The surface this nanobody covers is a patch of strands and loops, bordered by helix, on a RES domain-containing protein from Lactobacillaceae. It mixes hydrophobic side chains, lysines and accessible backbone. Every structure and outcome here is computed: plausible, but untested by experiment.

The target: MAKNQQMGTNTSLYKPNEVNEKYHDGEETLFYSSLTKKTAKGVIKKRYEHACLIDFSDSKKLSSAIKDELNSKIIVSYQALKPLQ

The starting nanobody: QVQLVESGGGLAQAGGSLRLSCAASGRTVRGALMAWFRQPPGKEREFVAAGLWYDPITYYADSVKGRFTISRDNAKNTVYLQMNSLKPEDTAVYYCAALGFPPGDSSDYKDYWGQGTQVTVSS

Numbering runs sequentially along each chain and follows no antibody scheme. All mutations are in the binder, and each trial is compared with the best design so far.

## Trial 1: position 55

What does D55Y do to affinity for the target? It is predicted to lower it sharply. D55, in CDR2, only grazes the target's S34, yet with tyrosine the model cannot place the binder reliably. A large ring may not fit beside that loop. We keep the starting design.

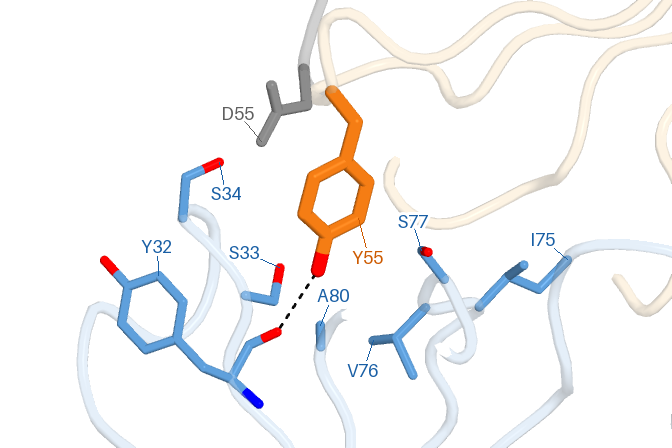
D55Y near the target's S33 and S34, with the old side chain gray, the new one orange and target residues blue. Only one of the repeated predictions is pictured each time, with dashes for its possible hydrogen bonds; the text goes by what most predictions agree on, which may be fewer bonds.

## Trial 2: positions 102 and 107

What's the verdict on P102R with S107T? Very unfavourable: predicted binding is far weaker, with no convincing pose. In CDR3, P102 rests against the target's N71 and K73, while the backbone of S107 hydrogen-bonds to K73. Arginine near that lysine could be repelled, but we cannot separate the two mutations. Both are dropped.

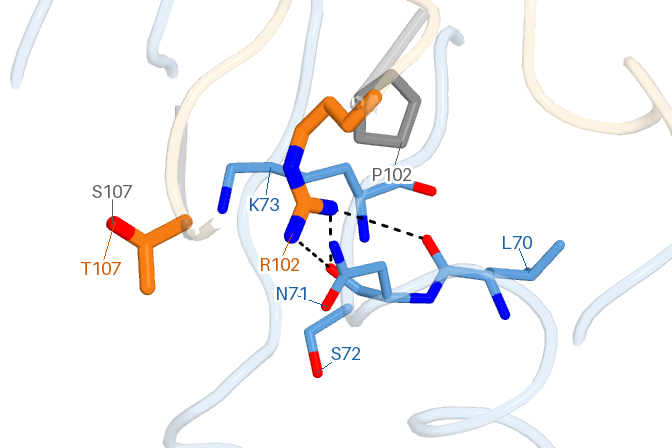
P102R and S107T beside the target's L70, N71, S72 and K73.

## Trial 3: positions 33 and 106

Does L33M with S106V help or hurt? Neither, by prediction. In CDR1, L33 touches the target's I75, and methionine also reaches Y48 and A51. Meanwhile, V106 loses serine's backbone hydrogen bond to the target's N71, and P102 leaves K73. Gains and losses may cancel, or each may matter little. Neither mutation is kept.

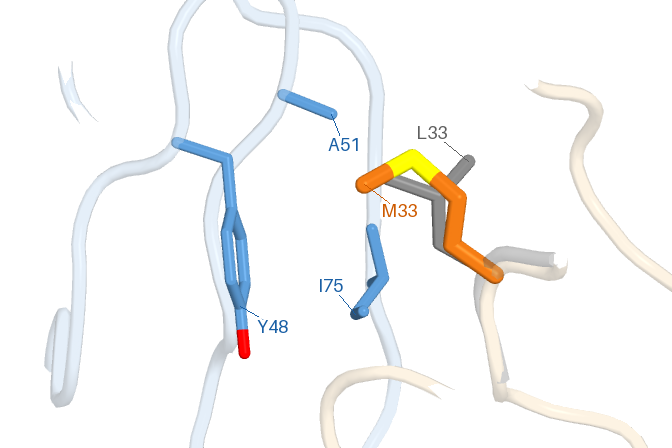
L33M with the target's Y48, A51 and I75.

## Trial 4: position 107

What does S107M do to affinity? Nothing meaningful; predicted affinity holds steady. Serine's backbone hydrogen bond to the target's K73 disappears, and methionine finds no lasting partner. That bond seems dispensable, though we stay with serine.

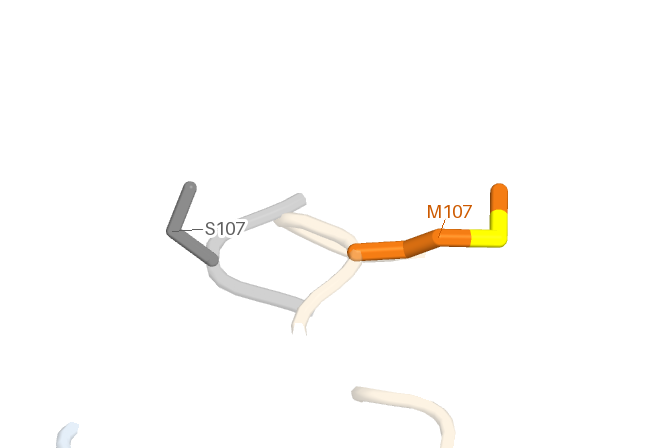
S107M, with the old binder overlaid on the new pose and no target residue near enough to draw.

## Trial 5: positions 100 and 103

What's the verdict on G100I with P103Q? Much weaker predicted binding, and no dependable model of the complex. Both original CDR3 residues hydrogen-bond through their backbones, G100 to the target's Y48 and P103 to N71. Glycine allows unusual turns and proline restricts them, so replacing both may reshape the loop. We discard the pair.

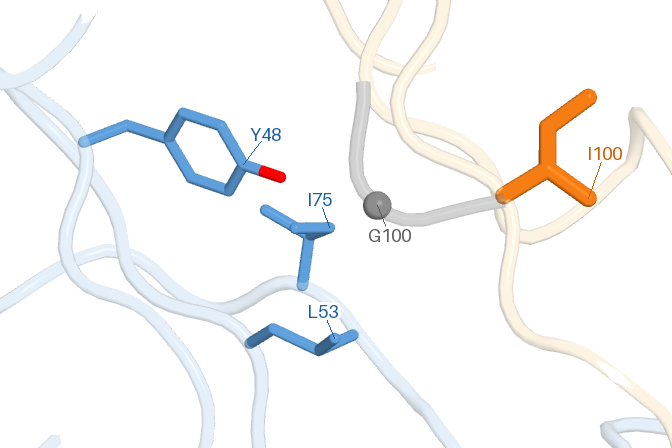
G100I overlaid on the earlier design's pose, near the target's Y48, L53 and I75.

## Trial 6: positions 106 and 109

Does S106G with Y109R help or hurt? It hurts predicted binding badly, leaving the pose uncertain. S106 has its backbone bond to the target's N71, and Y109, also in CDR3, lies against K45, K46 and L53. Arginine would put positive charge beside lysines, while glycine could loosen the loop. Either might contribute, and neither goes forward.

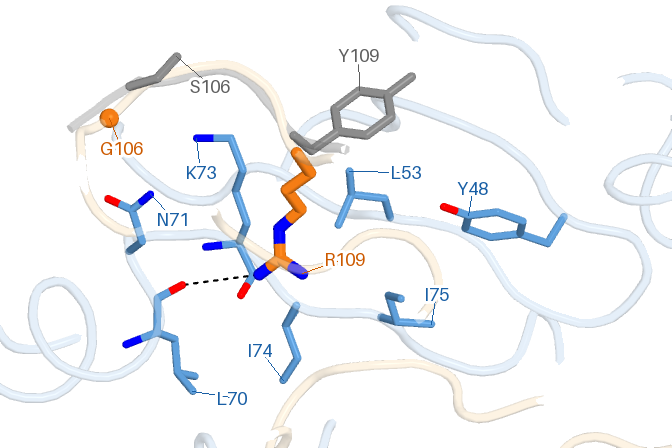
Y109R and S106G with the target's Y48, L53, N71 and K73.

## Trial 7: position 31

What does G31W do to affinity? It raises it, in the model. This CDR1 glycine makes a backbone-to-backbone hydrogen bond with the target's I75. Tryptophan instead lies against L35, E69 and L70, and the binder's L33 gains contact with Y48.

There are costs: the binder's R30 loses L35 and its salt bridge to E69, and Y54 loses the target's S33. Covering the leucines with a broad ring plausibly outweighs them. G31W joins the best design so far.

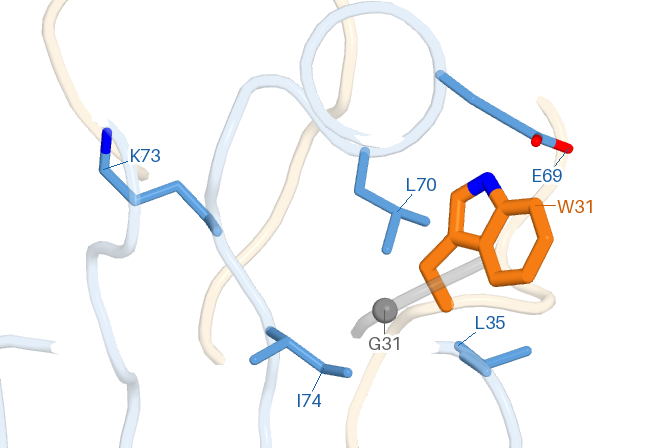
G31W beside the target's L35, E69 and L70.

## Trial 8: position 31 again

What's the verdict on W31R? Neutral, with predicted binding essentially unchanged. Arginine gives up the target's L35, keeps L70 and hydrogen-bonds to the backbone of E69. Elsewhere, the binder's L52 gains V76, and Y59 loses a hydrogen bond to the backbone of H50. Reaching this helix may matter more than being aromatic. Tryptophan stays.

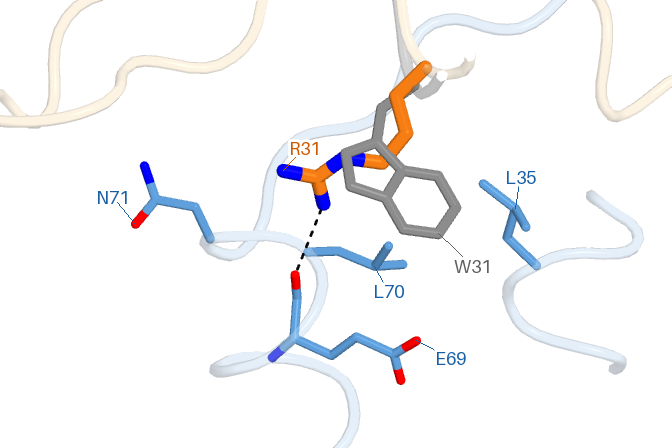
W31R near the target's L35, E69, L70 and N71.

## Trial 9: positions 99 and 111

Does L99K with D111K help or hurt? It hurts greatly in the prediction, and no credible pose emerges. Both CDR3 residues touch the target's Y48, and D111 also hydrogen-bonds to it and forms a salt bridge with K46. The lysines replace a hydrophobic contact and reverse a complementary charge, though we cannot apportion the damage. Both are rejected.

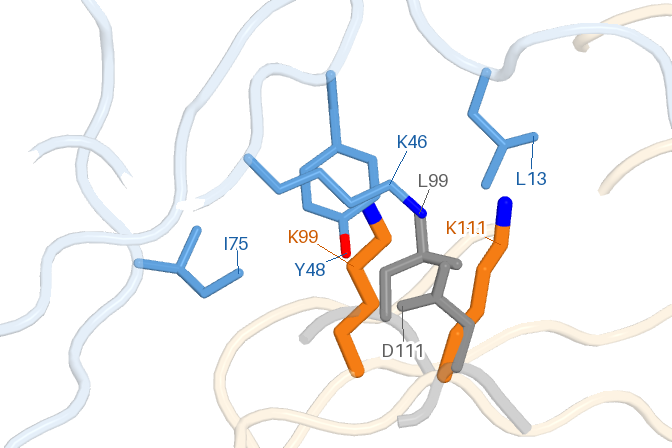
D111K and L99K overlaid on the earlier design's pose, with the target's L13, K46, Y48 and I75.

## Trial 10: position 105

What does D105E do to affinity? Very little, as computed. Neither acid makes a persistent target contact from this CDR3 position, so lengthening the side chain has no evident use. Aspartate remains.

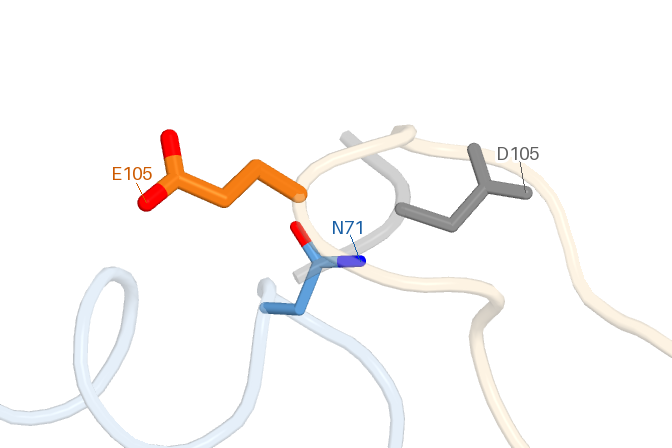
D105E near the target's N71.

## Trial 11: position 59

What's the verdict on Y59D? Unfavourable, with weaker predicted binding. In CDR2, Y59 leans on the target's H50 and hydrogen-bonds to its backbone and to S77. Aspartate still touches and hydrogen-bonds to H50, but loses S77 and sits near the negatively charged E49.

The binder's F47 also loses H50, and D111 its packing on Y48. New contacts from I57 to H50 and A51, and from P102 to N71, apparently fail to offset the lost ring and likely repulsion. We keep tyrosine.

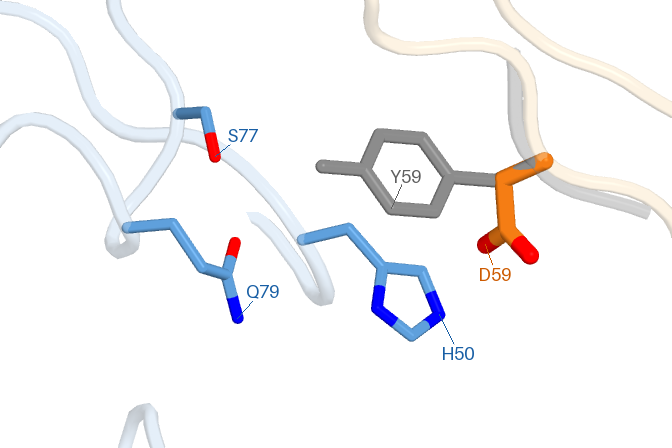
Y59D with the target's H50, S77 and Q79.

## Trial 12: position 59 again

Does Y59W help or hurt? It helps predicted binding. Tryptophan trades tyrosine's hydrogen bonds for packing against the target's H50 and S77. The binder's L52 gains V76 and P102 gains N71, although D111 loses its salt bridge to K46. Taken with the aspartate result, this suggests that broad, uncharged surface counts for more here than hydrogen bonding. Y59W is carried forward alongside G31W.

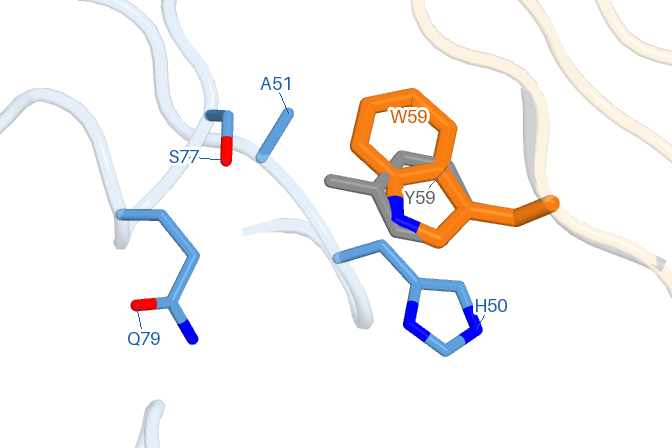
Y59W beside the target's H50, A51, S77 and Q79.

## Trial 13: position 103

What does P103S do to affinity? It leaves the prediction about level. The backbone hydrogen bond to the target's N71 goes, while the binder's S106 gains one to K73. Proline thus seems replaceable, which casts suspicion on G100I in trial 5, although serine is not glutamine. P103 is retained.

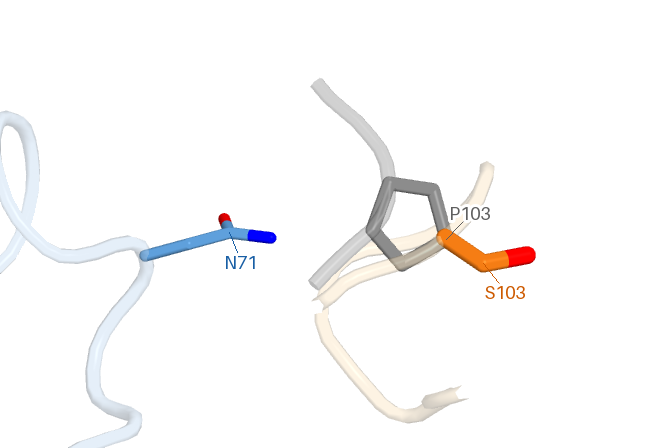
P103S near the target's N71.

## Trial 14: position 106

What's the verdict on S106D? Neutral; computed binding hardly moves. As with valine earlier, the backbone bond to the target's N71 is lost and no stable contact replaces it. This tolerance makes Y109R the likelier culprit in trial 6, though glycine was never tried alone. Serine stays.

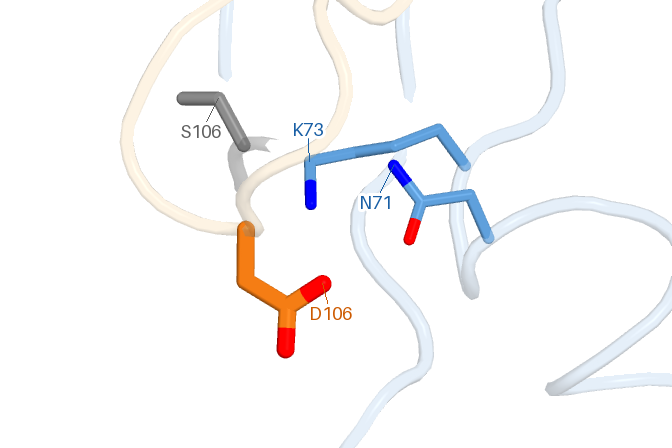
S106D near the target's N71 and K73, with the old binder overlaid on the new pose.

## Trial 15: position 33

Does L33R help or hurt? It hurts predicted binding severely. Leucine sits against the target's Y48 and I75, whereas arginine keeps only I75 and the binder shifts. D111 regains its salt bridge to K46 but stops packing on Y48. Since methionine was tolerated in a paired change, the likely problem is charge in a hydrophobic spot. We keep leucine.

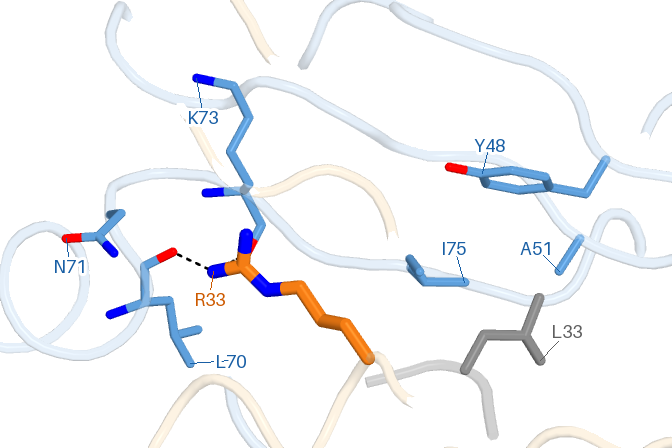
L33R among the target's Y48, A51, K73 and I75.

## Trial 16: positions 57 and 102

What does I57L with P102V do to affinity? It is predicted to raise it. In CDR2, leucine merely brushes the target's S77, as isoleucine did. In CDR3, valine meets N71 and K73, as proline did. The contacts do not explain the gain, and neither mutation can be credited alone. Both are kept.

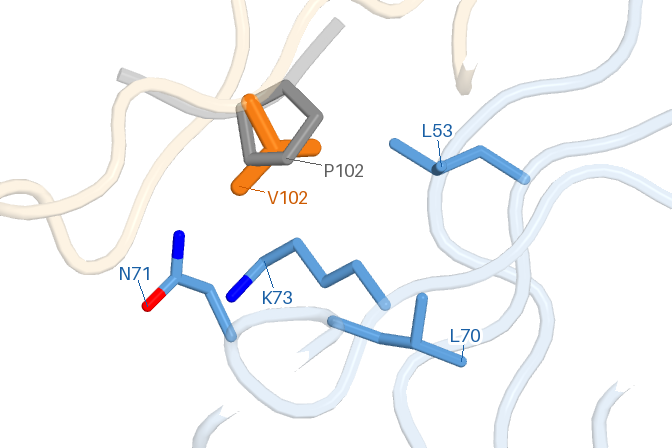
P102V with the target's L53, L70, N71 and K73.

## The resulting design

The best design overall carries G31W, I57L, Y59W and P102V. It is predicted to bind far better than the starting nanobody, with a confidently modelled interface.

Its sequence: QVQLVESGGGLAQAGGSLRLSCAASGRTVRWALMAWFRQPPGKEREFVAAGLWYDPLTWYADSVKGRFTISRDNAKNTVYLQMNSLKPEDTAVYYCAALGFVPGDSSDYKDYWGQGTQVTVSS

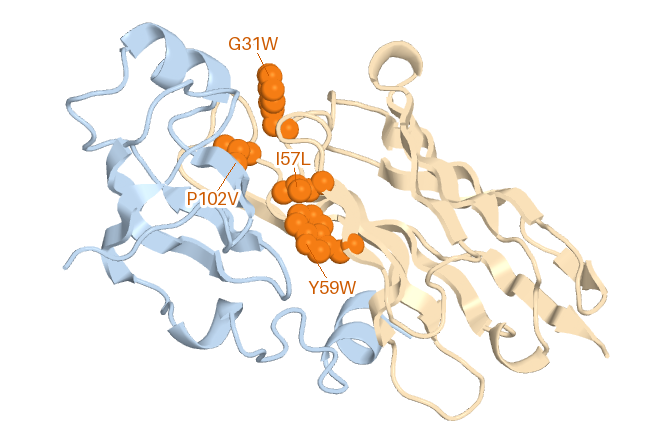
The final complex, with the target pale blue, the binder pale orange and side chains that differ from the start as orange spheres.

## What does this target want?

The predictions favor large side chains at two binder positions: tryptophan or arginine at 31, reaching the target's E69 and L70, and tryptophan at 59, covering H50 and S77. Position 33 suits a hydrophobic residue against Y48 and I75. In CDR2, L52 and Y54 line the target's I74 to V76 strand, and D55 ends up hydrogen-bonding to S33 and S34. Framework residues F37 and W113 cover the target's L13.

In CDR3, the predictions favor keeping L99, G100 and D111 around the target's Y48, Y109 against K45, K46 and L53, and a compact nonpolar residue at 102, though these positions were changed only in pairs. Positions 103 and 105 to 107 tolerate the single substitutions tried.

They argue against arginine at 33, tyrosine at 55 and an acid at 59, near the target's E49. Every pair that added positive charge to CDR3 also fared far worse, so such charge is probably best kept away from the target's lysines.